# A helical minibinder against a Balneolaceae response regulator

A single phenylalanine supplied the only aromatic side chain at the site examined here, on a response regulator from Balneolaceae (the sequence may represent one domain). It lay near a proline-containing loop and a helix bearing both nonpolar and basic residues. All structures and changes in binding were predicted by computation, and none was measured.

Target sequence: MEIFIVEDDRVLQLMLKKMVERLGHHVSGTAINGSEATKEIITSTPDLLLMDIQLKDDIDGIQVVESVKKELDIPVIYITGNSDFKFQERANSFGYIDYLIKPISFETLTKSISKVNGIG

Starting binder, 77 residues: QRRRRRILRRIYFLYQLIFQFLEAAEERDEEEEEEEEEELDEVFDVFEEEYGHNDDPEVRAFIRFIRRVRRRLRARQ

Co-folded model of the target and the binder:
């Protein structure tokens, strides 16, 4: 599976990349902010998004998914440090496979990614 | 305060990943072990680049920890 990772922290982004690769998947690209993410996701058309909500620019991860969903139907797993129900409600309006609160384990990520295969 | 919480959660996450990698190393062949050492080195490089000058005691403790891990891994090469 080709997976795109949006995470504003370079350390966590690299950690997620390594976790994805150990599961036997490929990282099609990464982004640290919402405007870059939107453009690169649409260009690369990945099979799955790993999406942080709170990013460094004025565009959060939910807005990225909203923009991407206008053109592509890509499953989304949110991985976020924010447990605020308002964010989860916003995210749910555009659909997601899973909504994971940091910190996450390798086992948790594995289970979430396996849901993509079970849904398709 | 919010920034510190993010850093501490990230450090906790890194501890878990490092221990998972080290625990599994005894079950891997030489090629897999070398690949994992390269992966850990890359993560450690980025962490020291991002947080190497941070004065938080937990960050400093973690930097000392990963430097010990790197020394042990490199000594096996």
């Amino acid at each position: 599976m080709e997976i795109f990772i949006v995470e504003d922290d370079r350390v966590l982004q690299l950690m997620l990349k390594k976790m994805v690769e150990r599961l036997g998947h490929h990282v099609s690209g990464t982004a640290i902010n919402g405007s870059e993410a939107t453009k690169e996701i649409i260009t690369s058309t990945p099979d799955l998004l790993l999406m942080d909500i709170q990013l460094k620019d004025d565009i959060d991860g939910i807005q990225v998914v909203e923009s991407v969903k206008k053109e592509l139907d890509i499953p989304v797993i949110y991985i976020t440090g924010n447990s605020d129900f308002k964010f989860q409600e916003r995210a749910n309006s555009f659909g997601y496979i899973d909504y994971l609160i940091k910190p996450i384990s390798f086992e948790t990520l594995t289970k979430s990614i396996s849901k993509v295969n079970g849904i398709g | 305060q919010r920034r510190r919480r993010r850093i501490l959660r990230r450090i906790y996450f890194l501890y878990q990943l490092i221990f998972q990698f080290l625990e599994a190393a005894e079950e891997r062949d030489e090629e897999e072990e070398e690949e994992e050492e390269e992966e850990l080195d890359e993560v450690f490089d980025v962490f020291e680049e991002e947080y190497g000058h941070n004065d938080d005691p937990e960050v400093r403790a973690f930097i000392r920890f990963i430097r010990r891990v790197r020394r042990r891994l490199r000594a096996r090469q």

Each mutant was made from the incumbent, the best design up to that point, and compared with it. Replacements always refer to the binder. The starting design could not be placed reliably on the target, so it had no dependable contacts.

## Helix 1 and the acidic stretch of helix 2

The first mutant, F13->Y with E36->K and E42->M, ranked lower. It added a hydroxyl to helix 1 and removed negative charge from helix 2, but its placement was uncertain and no contact could explain the decline.

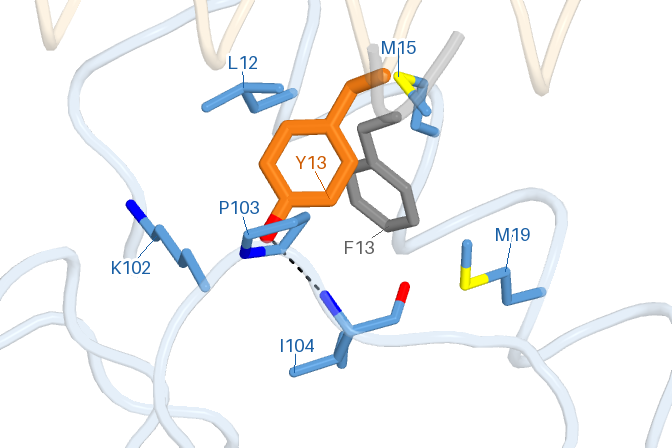
F13->Y near target L12, M15, M19 and K102 to I104, with the old side chain gray, the new one orange and target residues blue. Each close-up shows one of several predicted models, with close polar atoms joined by dashes; only those that persist from model to model count as bonds in the text.

R28->E, E39->A and E42->L together also ranked lower. A loop charge was reversed and two helix 2 glutamates became nonpolar, without the binder settling on the target.

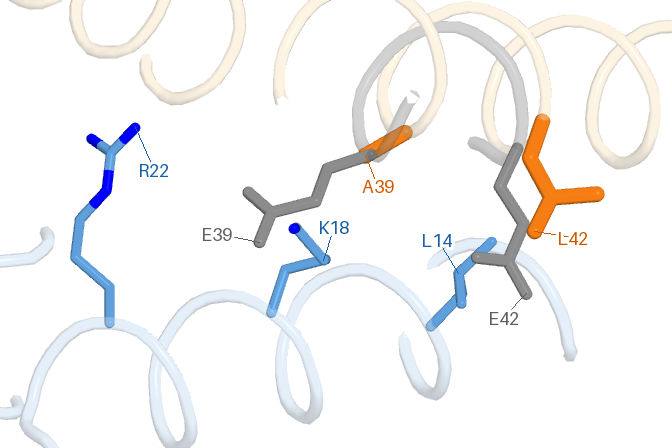
E39->A and E42->L with target L14, K18 and R22.

Combining R6->I, F13->S and F21->Y lowered the rank. These helix 1 changes removed a positive charge and an aromatic ring and added hydroxyls. The binding mode remained unresolved.

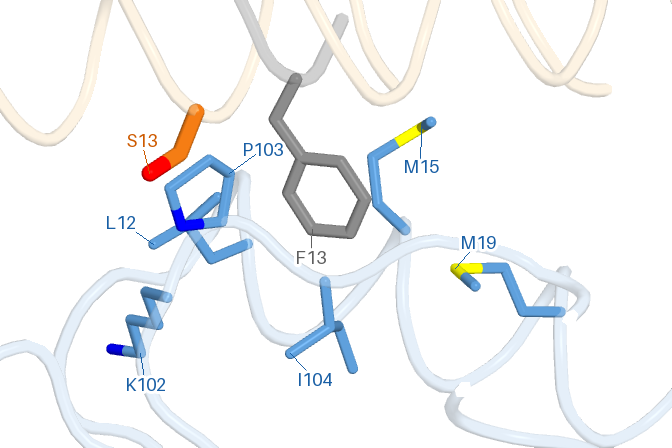
F13->S with target L12, M15, M19 and K102 to I104.

The mutant carrying E42->K, F47->P and E50->Q ranked below the incumbent. Proline lacks a backbone NH and may have disrupted helix 2, although no reliable complex was available to support this.

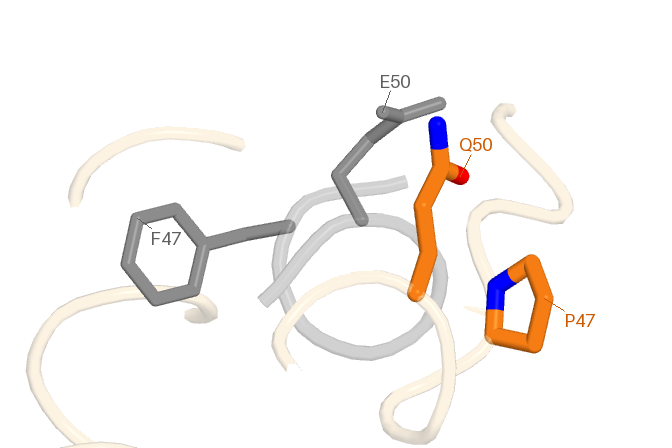
E50->Q and F47->P, with the old binder overlaid on the new pose and no target residue near enough to draw.

F21->Y, V46->R and E50->R gave a lower rank as well. The arginines made helix 2 considerably less acidic, and the binder still had no defined position.

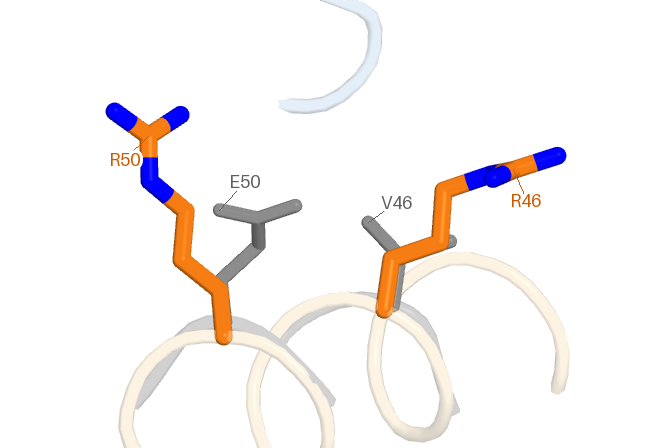
V46->R and E50->R, with the old binder superposed on the new pose and no target residue within drawing range.

With F21->E, E36->K and E39->Q, the rank again fell. Helix 1 exchanged an aromatic ring for a charge and helix 2 lost acidic groups, but no trustworthy contacts emerged.

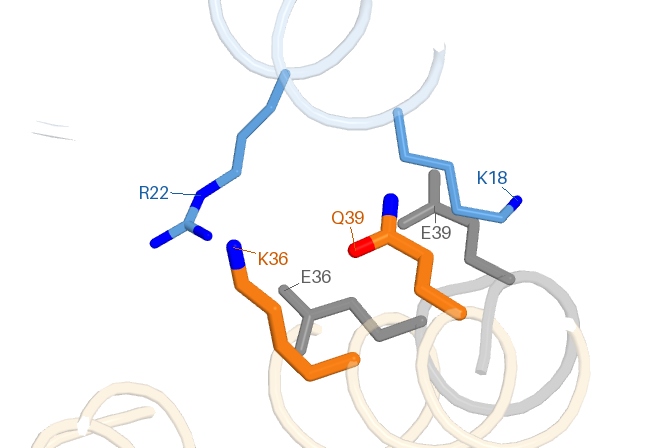
E39->Q and E36->K with target K18 and R22.

## The N terminus and the aromatic positions

R2->E alone left the rank essentially unchanged. This charge reversal at the start of helix 1 did not resolve the placement and was not retained.

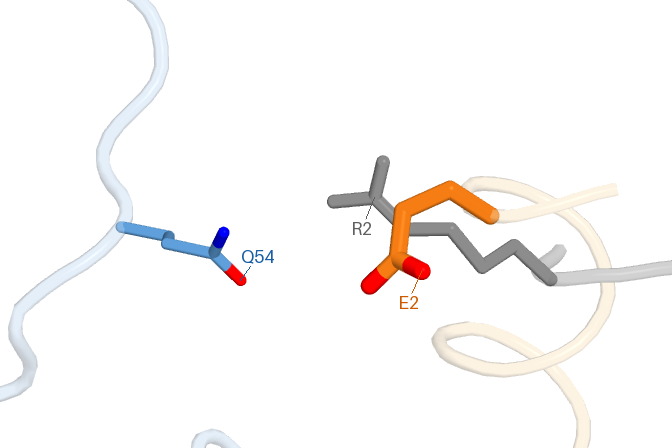
R2->E with target Q54.

A mutant with F13->R, L14->F and Y51->V ranked lower. Helix 1 gained charge and bulk while helix 2 lost a ring, and the complex stayed too uncertain to interpret.

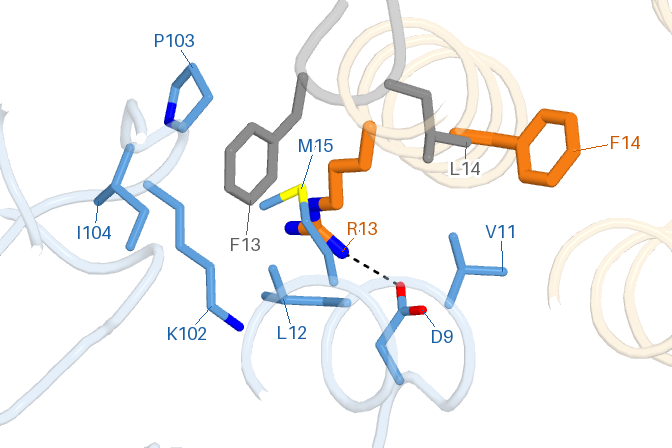
F13->R and L14->F with target D9, V11, L12, M15 and K102 to I104.

Y12->Q, E42->M and V43->L likewise ranked below the incumbent. A more polar helix 1 and a more hydrophobic helix 2 produced no dependable interface.

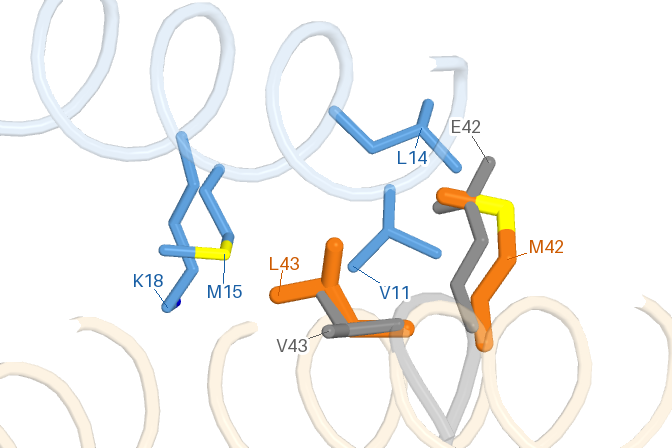
V43->L and E42->M with target V11, L14, M15 and K18.

The rank dropped with Y12->N, F13->V and F47->H. Each replacement put a smaller side chain in place of a large aromatic one, and the binder's orientation remained in doubt.

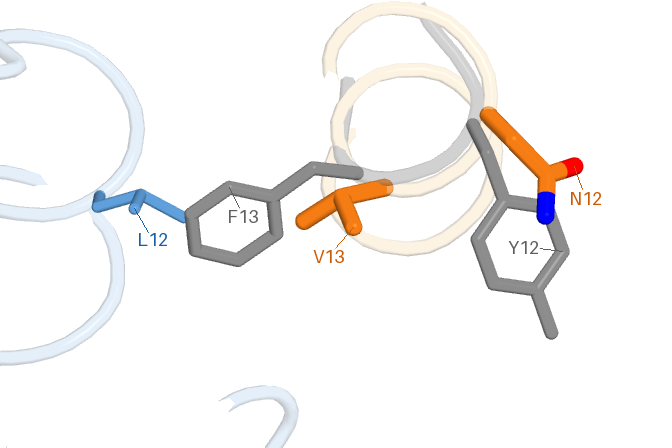
F13->V and Y12->N with target L12, the old binder being overlaid on the new pose.

F13->Y, Q20->K and E49->Y ranked lower too. The net charge became more positive, but again no reliable contacts explained the result. The starting design remained the incumbent.

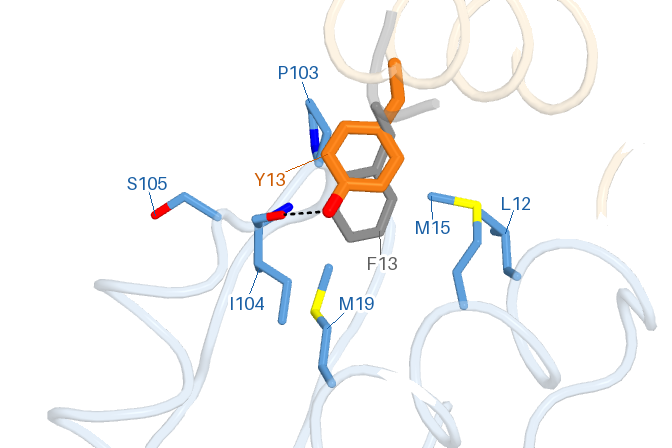
F13->Y with target L12, M15, M19 and P103 to S105.

## The rim of the interface

The single replacement E36->I ranked far higher and became the incumbent. The binder now had a well-defined position, with I36 in helix 2 resting against target R22. Arginine has a hydrocarbon stem that a nonpolar side chain can cover, and removing a glutamate may also have eased repulsion within this very acidic helix. Lysine would have removed that acid too, yet both E36->K mutants had ranked lower, albeit with other replacements present. The gain belonged to isoleucine, though its contact alone did not explain so large an effect.

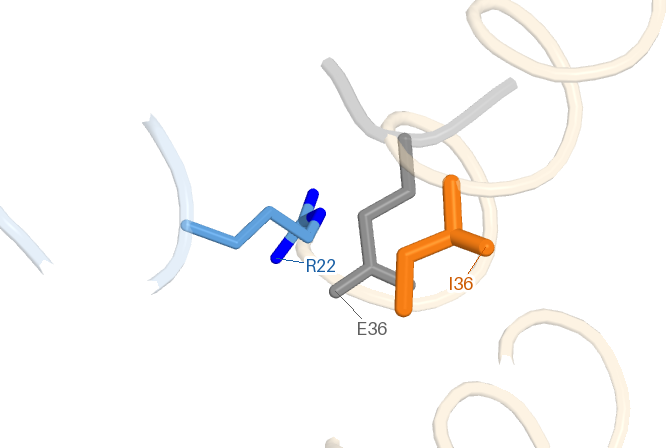
E36->I with target R22.

Y12->R ranked about level with the new incumbent. Binder Y12 in helix 1 had lain against target P103, whereas arginine made no persistent target contact. The ring's contribution therefore appeared modest, but Y12 stayed in place.

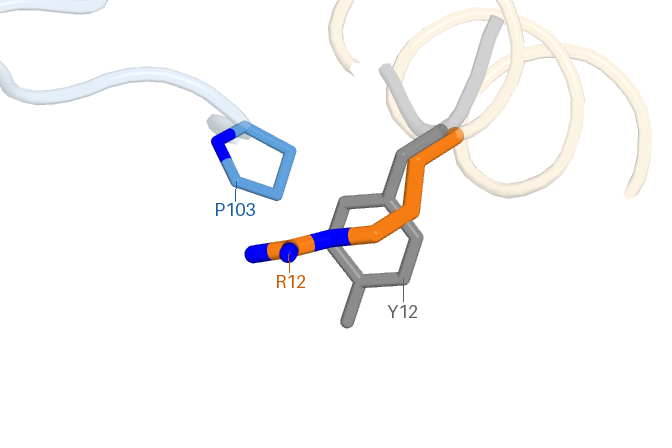
Y12->R with target P103.

## The central face of the two helices

L14->I, V46->L and F47->L together ranked far higher, and all were carried forward. Each position kept its partners: binder residue 14 in helix 1 met target V11 and L12, while in helix 2 residue 46 met target R10, V11 and L14 and residue 47 met target V11. Elsewhere, binder F13 gained target G81 and lost I104, and binder R10 lost both its salt bridge to target D9 and its contact with L12.

These contacts did not account for the improvement. All the replaced positions bordered target V11, so a better fit of aliphatic shapes around it was plausible, but no single replacement could be credited.

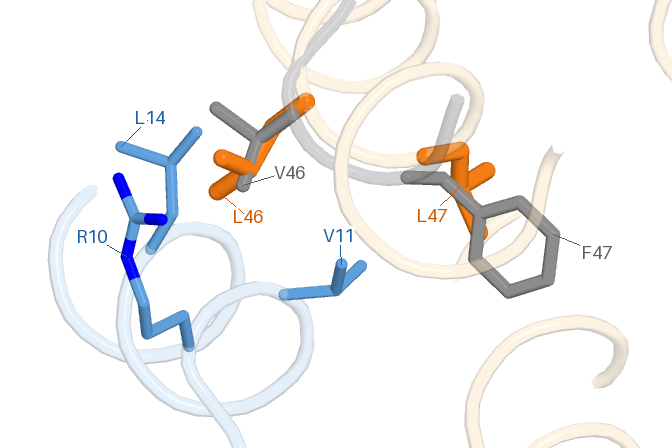
V46->L and F47->L with target R10, V11 and L14.

F13->Y, L17->W and E35->V ranked lower. Binder Y13 kept the phenylalanine's contacts with target L12, G81, K102 and P103. Binder L17 in helix 1 had touched target M15 and M19; tryptophan also reached L12, L16 and I104 and formed a hydrogen bond to the I104 backbone. In helix 2, valine lost the marginal contact of binder E35 with target R22, while binder R10 regained target L12.

The broader contacts did not explain the decline. An awkward fit of the indole, a poorly accommodated hydroxyl or the loss of an acid near target R22 could each have contributed.

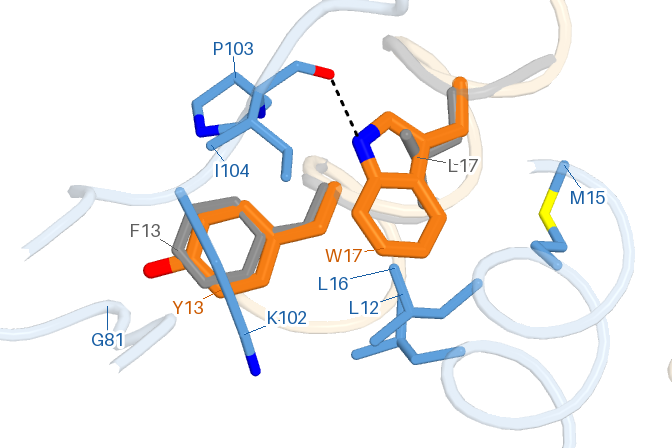
L17->W and F13->Y with target L12, M15, L16, G81 and K102 to I104.

The rank fell sharply with I18->T, E39->K and E42->K. Binder I18 had only grazed target M15, but the helix 2 glutamates had formed salt bridges, E39 with target R22 and E42 with target K18. E39 had also rested against target K18, and E42 against target L14. The mutant could no longer be placed reliably. Lysines facing basic residues probably turned attraction into repulsion, although threonine may also have weakened the binder's own packing.

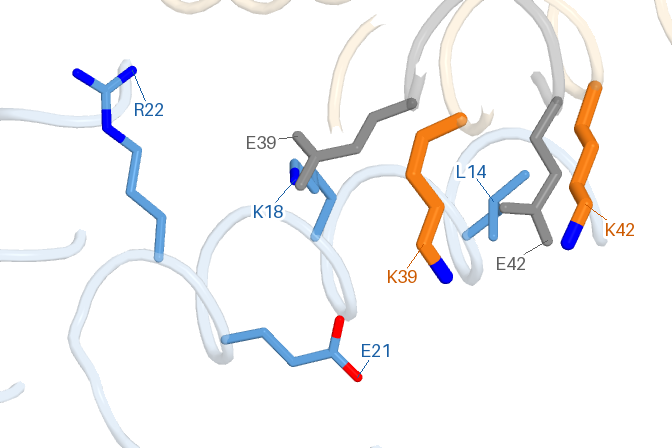
E39->K and E42->K with target L14, K18, E21 and R22.

F13->V, Q16->V and L17->Y, all in helix 1, ranked higher and entered the incumbent. Binder V13 kept target L12, K102 and P103 but lost G81, and V16 lay against target P103 as the glutamine had. Y17 retained target M15 and M19, added L12, P103 and I104, and formed a hydrogen bond to the I104 backbone. Binder I18 settled more firmly against target M15, while binder E39 lost its packing against target R22.

Tyrosine seemed well suited to spanning the target's nonpolar helix face and the loop backbone. However, tryptophan had made a similar bond in a lower-ranked mutant, as valine at position 13 had also appeared in one. A smaller residue 13 may have made room for the ring at 17, but the combination was never separated.

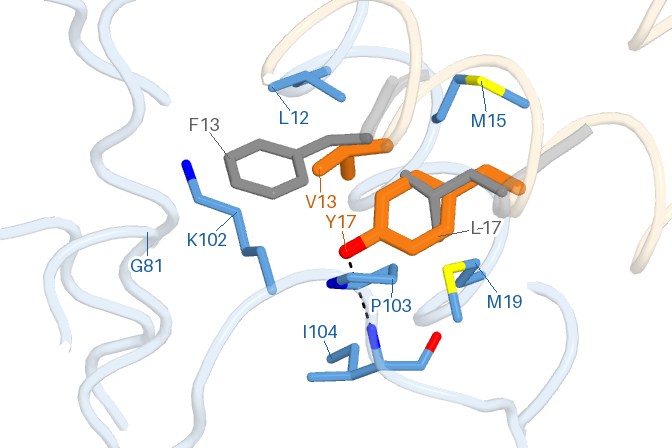
L17->Y and F13->V with target L12, M15, M19, G81 and K102 to I104.

Y17->I, Q20->S and E42->Q ranked far lower. Binder I17 touched only target M15, losing the tyrosine's other contacts and its hydrogen bond. Binder Q20 in helix 1 had bonded to the backbone of target I104 and F106 and lain against S105 and F106; the shorter serine kept only the F106 bond. Binder Q42 exchanged the salt bridge to target K18 for a hydrogen bond and lost target L14.

Elsewhere, binder A24 reached target F106, binder E35 formed a salt bridge with target R22 and binder E39 rested against it again, while binder R28 was no longer close to that like charge. These gains apparently could not offset the combined loss of loop contacts and charge pairing.

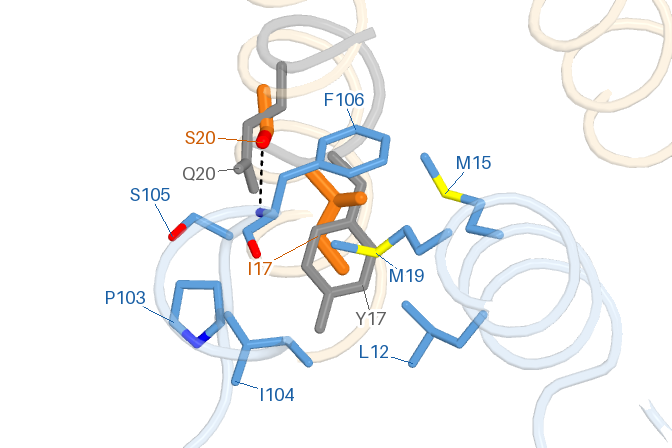
Y17->I and Q20->S with target L12, M15, M19 and P103 to F106.

## The complete interface

The best design carried F13->V, L14->I, Q16->V, L17->Y, E36->I, V46->L and F47->L. It ranked far higher than the start, and its interface was predicted with confidence.

Final binder: QRRRRRILRRIYVIYVYIFQFLEAAEERDEEEEEEIEEELDEVFDLLEEEYGHNDDPEVRAFIRFIRRVRRRLRARQ

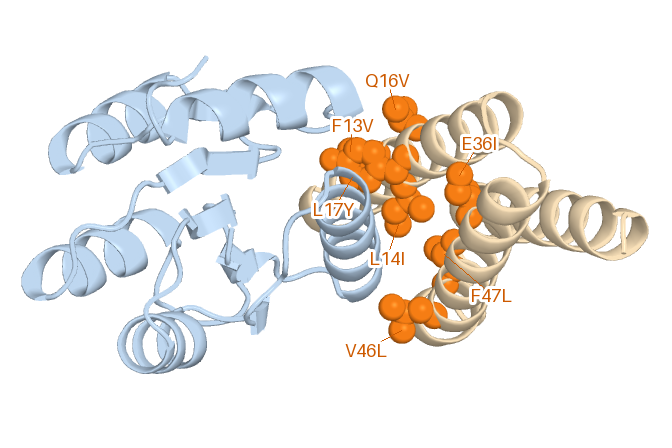
The final complex, with the target pale blue, the binder pale orange and side chains differing from the start as orange spheres.

The predictions favored a nonpolar center with complementary charges around it. Aliphatic side chains at binder positions 13, 14, 18, 43, 46 and 47 covered target V11, L12, L14 and M15, while binder F21 lay against target M15, K18, M19 and F106. At the target loop, the favored design set V13 and V16 against P103 and reached the backbone through tyrosine at 17 and glutamine at 20.

Around this center, binder E39 and E42 paired with target R22 and K18, and binder E49 and E50 with target R10. Binder R6 and R10 faced the acidic patch of target D8 and D9. Isoleucine at 36, against target R22, was the only individually demonstrated gain in rank, whereas positions 2 and 12 tolerated the replacements tested singly.

The predictions disfavored mutants with positive charge facing target K18 and R22, with E42 replaced, or with shorter side chains at 17 and 20, though all of this evidence came from combined replacements. They also gave no reason to pursue extra contacts for their own sake without a good fit in shape and charge.